# Mutating a minibinder against ribonuclease VapC

The target is the bacterial ribonuclease VapC: MTDIYAESSAVLRWLLGAPNADQIEELLASAARITTSAITSPEVGRTLRRLVATQALSPEARDRAWVRFKSAIAHWTVYAVTDEVLARVSEVFPGEPLRTVDAIHLATAAQYGAEIGVPLVVSTDDRVKRNALGLGLLVSDSL

The starting minibinder is: HDDDDEERRRRFLNGGGLIDLLLNLPHAPDDVFDAIREFKEKVDENLSDDEKVEELIDELEEEISDGDPDIDEFIRELRRELRPQ

Backbone model:
Amino acid sequence: MTDIYAESSAVLRWLLGAPNADQIEELLASAARITTSAITSPEVGRTLRRLVATQALSPEARDRAWVRFKSAIAHWTVYAVTDEVLARVSEVFPGEPLRTVDAIHLATAAQYGAEIGVPLVVSTDDRVKRNALGLGLLVSDSL
Amino acid sequence: HDDDDEERRRRFLNGGGLIDLLLNLPHAPDDVFDAIREFKEKVDENLSDDEKVEELIDELEEEISDGDPDIDEFIRELRRELRPQ
Repeated sequence: MTDIYAESSAVLRWLLGAPNADQIEELLASAARITTSAITSPEVGRTLRRLVATQALSPEARDRAWVRFKSAIAHWTVYAVTDEVLARVSEVFPGEPLRTVDAIHLATAAQYGAEIGVPLVVSTDDRVKRNALGLGLLVSDSL
Repeated sequence: HDDDDEERRRRFLNGGGLIDLLLNLPHAPDDVFDAIREFKEKVDENLSDDEKVEELIDELEEEISDGDPDIDEFIRELRRELRPQ
């Protein structure tokens, strides 16, 4: 069993029943530990609000997704966005360009790997996956 | 044919399909999301009109495309999902 770093792209797809949600569910269920960044919660919350604003997601579905997220994350290890993480975010990554929030996820996963053990980064974002591989992390290839 | 396309478009726009594409744009500016909302409203009123749907996609592309590859891919996928079968 492997520790997982759950990156927000995969979390949102899991919450909303996107096409690969069953595969993400299986990965999360098989994990020894699930970890993420403290930034994941505002990312999920803001994204759900934006999806409602487009009318693609109902307010009722947003509320259900949020409850599901809060229930799940209560059992995960949530890593703070520390000064050490922020310092790493300012340095070059192997697969530039990269958005700041994506860099926070990668810096957090790499720090977890250095301190605890190399995690499986569960993400559907090609830039996140490319950089995770370049950093020596495991990646959910089939997502 | 036209009934099949109308139902497929309805399911895509009002179900998980559009959400999946929007999840590739979590950091786009709010005015991009406003444009997509307006686009969705217009297509929902014209689901069986292939020419109007294509025109609406072209208009959306003109409004939000700025060289961002995430937006370019979104438009490409949107066109693929909404084209006549």

Every structure and outcome here comes from computational prediction, and no affinity has been measured.

## 1. H27F

H27 sits in a binder loop and rests against the target's R99. Replacing it with phenylalanine is expected to reduce affinity, so the starting design remains the template, the best design so far. The mutant has no reliably predicted binding mode, which leaves the cause uncertain, though the site may prefer a ring that can form hydrogen bonds.

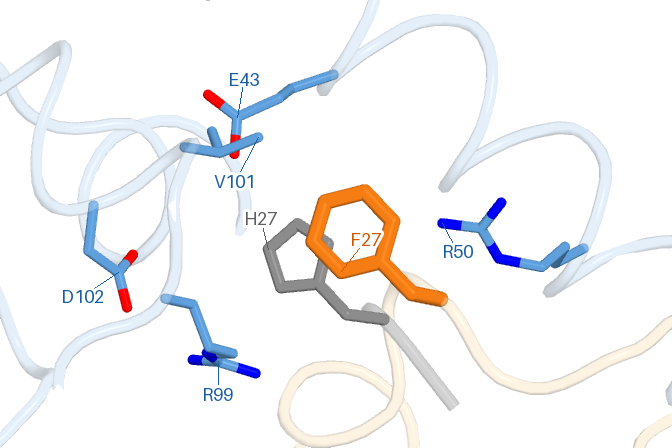
H27F near target E43, R99 and V101, with the old side chain gray, the new one orange and target residues blue. The close-ups each come from a single predicted structure, whose polar contacts are dashed; the text follows the consensus of the predictions, so the two can differ.

## 2. N24I, P26V, F33M, R37F

In the binder, N24 hydrogen-bonds to target R13, and P26 makes a backbone hydrogen bond with target R50. On helix 3, F33 lies against target R50 and T54, and R37 against T54 and Q55. Predicted affinity falls with these hydrophobic replacements. No trustworthy complex emerges, and the loss cannot be assigned to any one mutation.

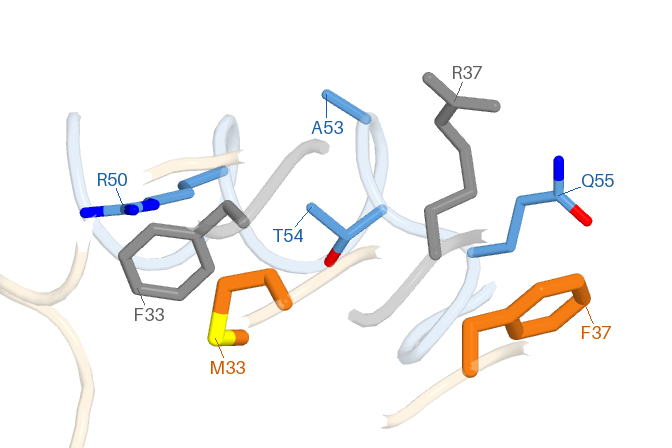
R37F and F33M beside target R50, A53, T54 and Q55.

## 3. D68E

The binder's loop residue D68 has no consistent partner on the target. Lengthening it to glutamate is predicted to be tolerated, and the template is unchanged. E68 keeps the charge and likewise finds no lasting contact.

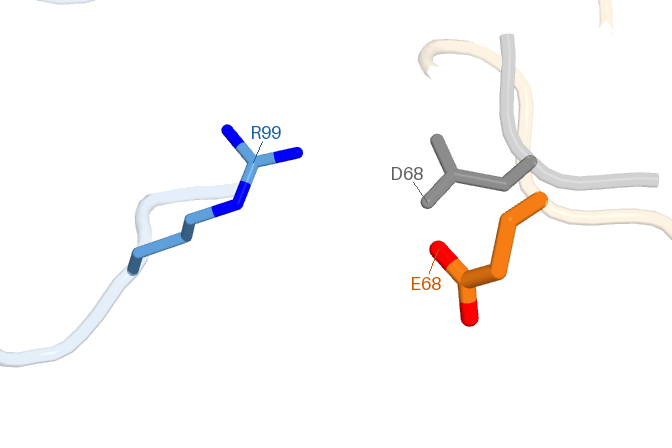
D68E with target R99.

## 4. P26M

P26, in the loop after binder helix 2, engages target R50 through a backbone hydrogen bond. Methionine here brings a large predicted gain, and this mutant becomes the template.

M26 keeps that bond and adds packing against target L12 and E43. Its neighbours join in: H27 now touches and hydrogen-bonds to target E43, and P29 gains a backbone hydrogen bond with target R50, although R37 loses contact with target Q55. The long, flexible side chain probably fills space that proline cannot reach, while removing proline's constraint may let the loop settle.

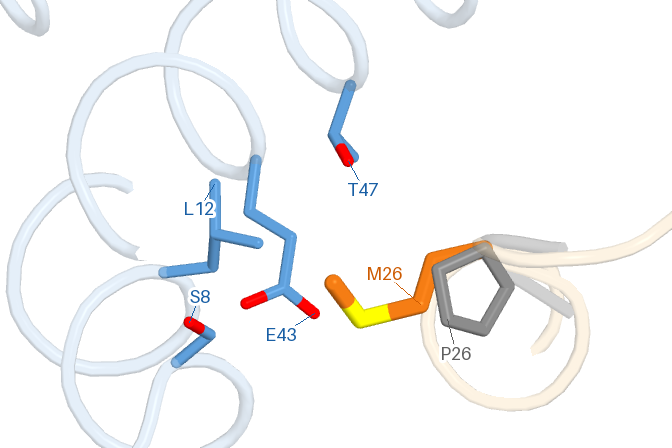
P26M among target S8, L12, E43 and T47.

## 5. G15A, L23F, D68N, D70R

In this template, G15 grazes target A56, and L23 sits against target L12 and R13. D68 and D70 both form salt bridges with target R99, and D70 also pairs with target R127. Together, the mutations are predicted to be severely damaging.

The mutant cannot be placed reliably on the target. Phenylalanine may crowd the leucine's site, and R70 would bring positive charge toward target arginines, but neither effect is isolated.

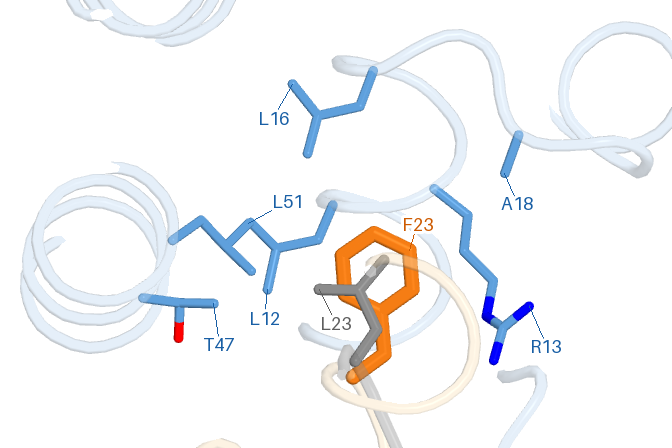
L23F near target L12, R13, L16 and L51.

## 6. D30S, R37H, P69I, D70E

On binder helix 3, D30 forms a salt bridge with target R50, and R37 leans on target T54. On helix 5, P69 brushes target R127, while D70 pairs with target R99 and R127. Predicted affinity falls sharply for this combination.

S30 only skims R50, H37 touches T54 and Q55, and I69 has no stable contact. E70 keeps its salt bridges but lies near the target's negatively charged D125. Binder L22 also loses target T54, and binder E41 its hydrogen bond to target Q55. The missing salt bridge and the charge repulsion are both plausible contributors.

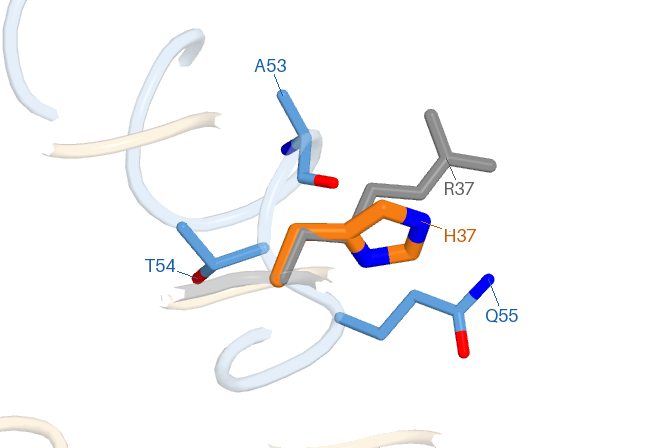
R37H beside target A53, T54 and Q55.

## 7. L22K

L22 on binder helix 2 nestles against target L51 and T54. Lysine is predicted to destabilize the complex greatly. K22 hydrogen-bonds to T54 but gives up the leucine's packing. Binder L18, I19 and K40 lose contact with target A56, L57 and Q55, respectively, while R37 regains Q55. A hydrogen bond apparently cannot repay the cost of putting a charge on this nonpolar patch.

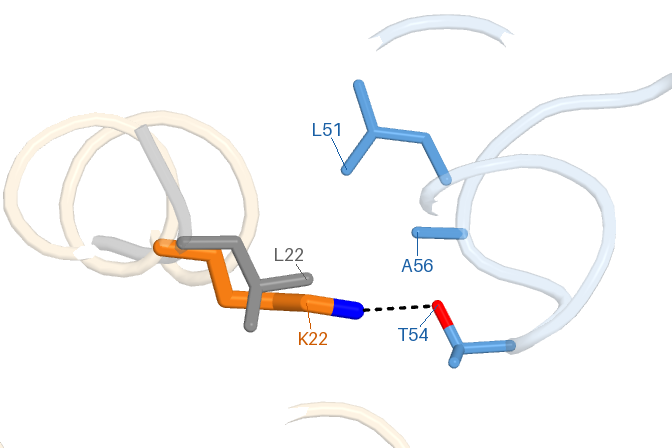
L22K with target L51, T54 and A56.

## 8. L23G

Glycine removes the side chain with which binder L23 meets target L12 and R13. The result is a large predicted loss, with no dependable bound structure. Glycine probably leaves a gap at the interface, and its flexibility may also weaken helix 2.

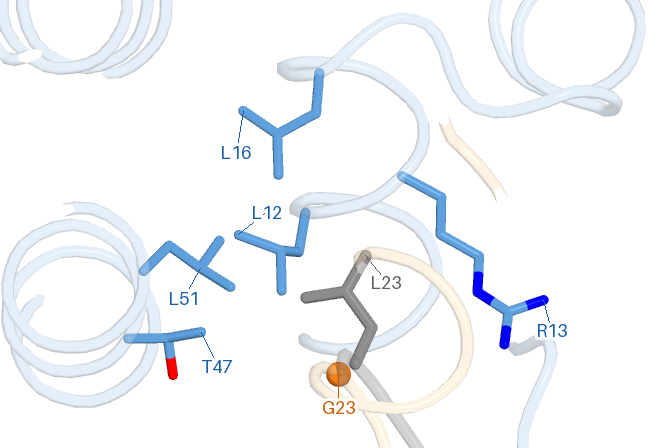
L23G near target L12, R13, L16 and L51.

## 9. I19A

I19, also on binder helix 2, contacts target A56 and L57. Trimming it to alanine is expected to enhance affinity, and the mutation joins P26M in the template. A19 touches target L51 and A56. A smaller side chain may let the helix seat more comfortably, and alanine favors helical structure, though the contacts alone do not settle the reason.

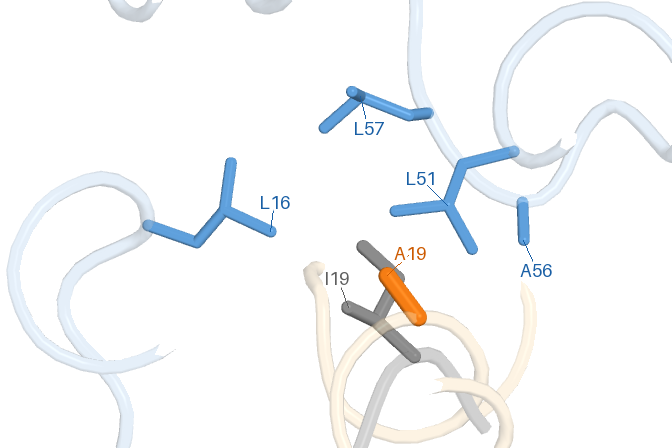
I19A among target L16, L51, A56 and L57.

## 10. V53I

V53 on binder helix 4 makes no persistent contact with the target. With isoleucine, predicted affinity holds about level, so the template keeps valine. I53 does not engage the target either, which probably explains the indifference.

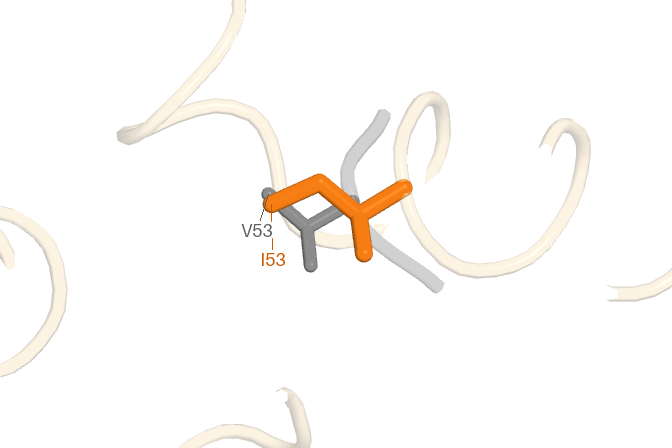
V53I, with no target residue close enough to draw.

## 11. R37F

Binder R37 lies against target T54, and this time it changes to phenylalanine alone. The mutation is predicted to be damaging. F37 reaches both T54 and Q55 of the target, but binder E41 loses its hydrogen bond to Q55, and binder D68 its salt bridge with target R99. The added packing seems to be worth less than these polar interactions.

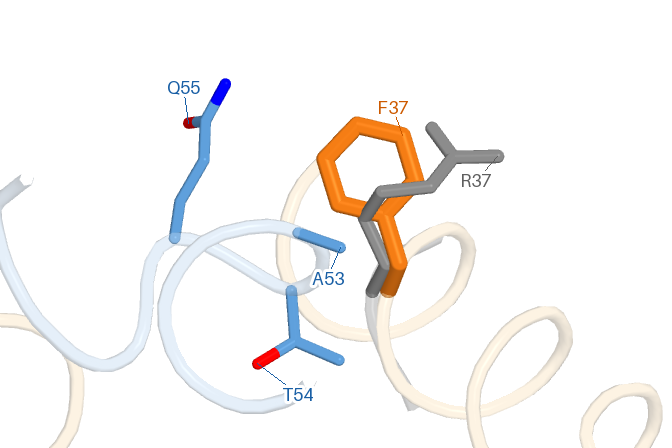
R37F beside target A53, T54 and Q55.

## 12. V43A

The binder's V43, on helix 3, has no regular contact with the target. Alanine is predicted to be neutral and is not adopted here. A43 also stays out of the interface, so its smaller size presumably matters little.

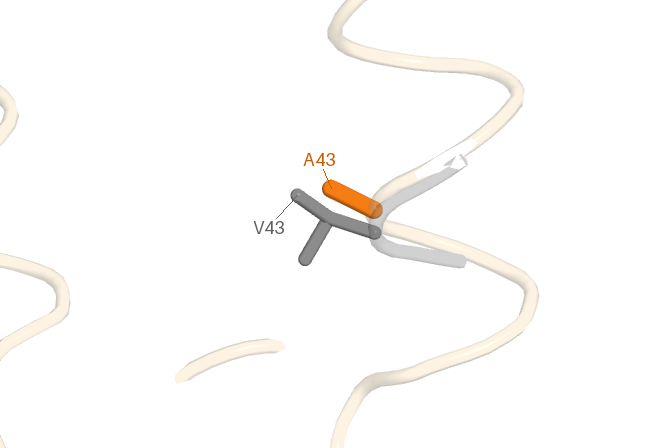
V43A, with no target residue within drawing range.

## 13. D20I, V43A, V53I, E63K

D20 on binder helix 2 holds target R13 through a salt bridge and a backbone hydrogen bond, whereas binder V43, V53 and E63 have no consistent target partners. The combination is predicted to be advantageous, and all four mutations enter the template.

I20 trades the R13 interactions for packing against target A18, and binder A19 picks up target L57. D20I is the likeliest contributor, since it alone sits at the interface and V43A and V53I are each neutral singly. Still, it is not tested alone, and the charge reversal at position 63 could matter.

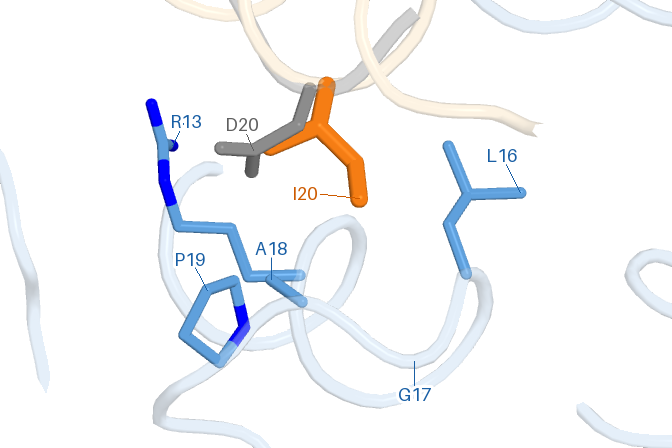
D20I near target R13, L16, A18 and P19.

## 14. I20A, M26E, A28V, K63E

Binder I20 touches target A18, and M26 lies against target L12 and E43. Both M26 and A28 make backbone hydrogen bonds with target R50, while K63 has no steady partner. This set is expected to reduce affinity greatly.

No convincing binding mode is found. Glutamate at position 26 is a reasonable suspect, as it would put negative charge beside the target's E43 and nonpolar L12. Lost packing at position 20 or a bulkier residue at 28 could add to the harm.

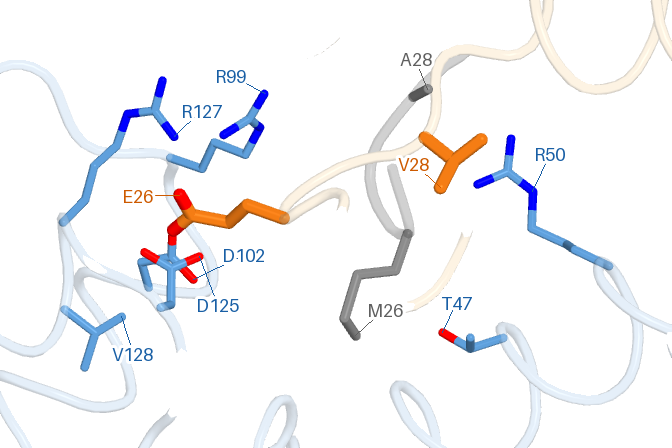
M26E and A28V laid onto the earlier design's pose, with target T47, R50, R99 and D102.

## 15. L23K

Binder L23 now fits against target L12, R13 and L16. With lysine in its place, predicted affinity drops steeply, and the bound arrangement becomes uncertain. A positive charge probably suits neither the leucines nor the arginine. Together with L23G, this suggests that the position needs nonpolar bulk.

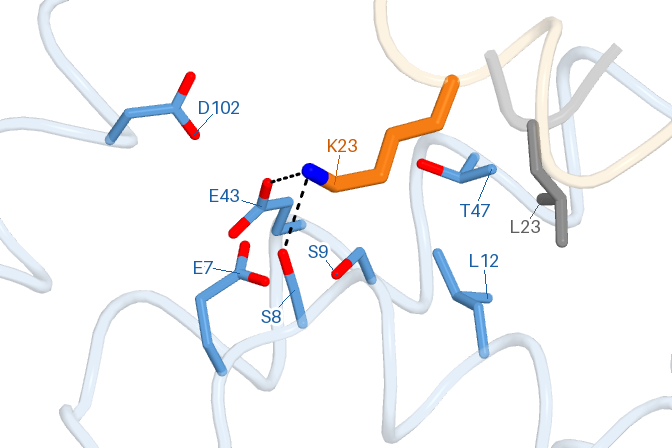
L23K with target S8, L12, E43 and T47.

## 16. N24Q

N24 on binder helix 2 hydrogen-bonds to target R13. The longer glutamine is predicted to be tolerated without benefit, so the template stands. Q24 only brushes R13, while binder I36 gains contact with target T54. These changes may offset each other, or the hydrogen bond may contribute little.

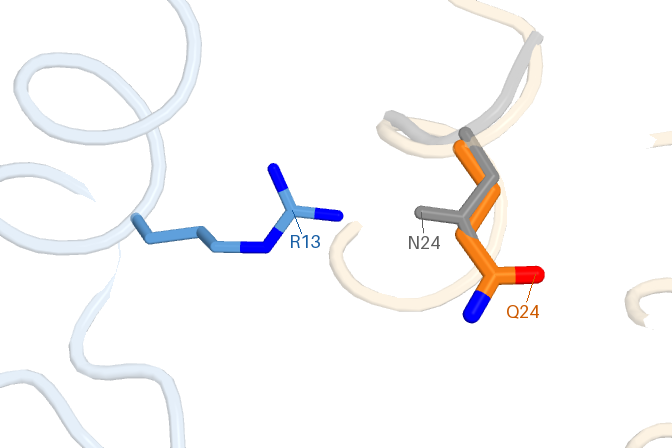
N24Q beside target R13.

## The final design and what VapC favors

The best design is mutant 13, which carries I19A, D20I, P26M, V43A, V53I and E63K. Its interface is confidently modelled, with a large predicted gain over the start.

Its sequence is: HDDDDEERRRRFLNGGGLAILLLNLMHAPDDVFDAIREFKEKADENLSDDEKIEELIDELEEKISDGDPDIDEFIRELRRELRPQ

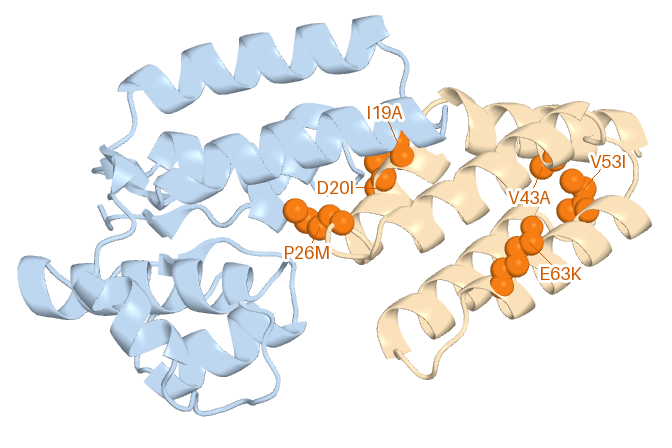
The final complex, with the target pale blue, the binder pale orange and side chains that differ from the start as orange spheres.

The predictions favor a nonpolar face on binder helix 2, set against target L12, L16, L51, A56 and L57. That means leucine at positions 22 and 23 and a small alanine at 19. Isoleucine at 20 fits too, though its evidence comes only from combined mutations. In the following loop, methionine at 26 gives the clearest predicted gain, histidine is preferred to phenylalanine at 27, and backbone hydrogen bonds hold target R50.

Around this core, the favored designs keep polar partners: binder D30 for target R50, E41 for target Q55, and D68 and D70 for the target's R99 and R127 patch. Binder positions 24, 43 and 53 accept the modest changes tried.

The predictions argue against lysine at 22 or 23, glycine at 23 and phenylalanine at 37. More tentatively, they disfavor an acid at 26 and removal of the acids that face the target's arginines.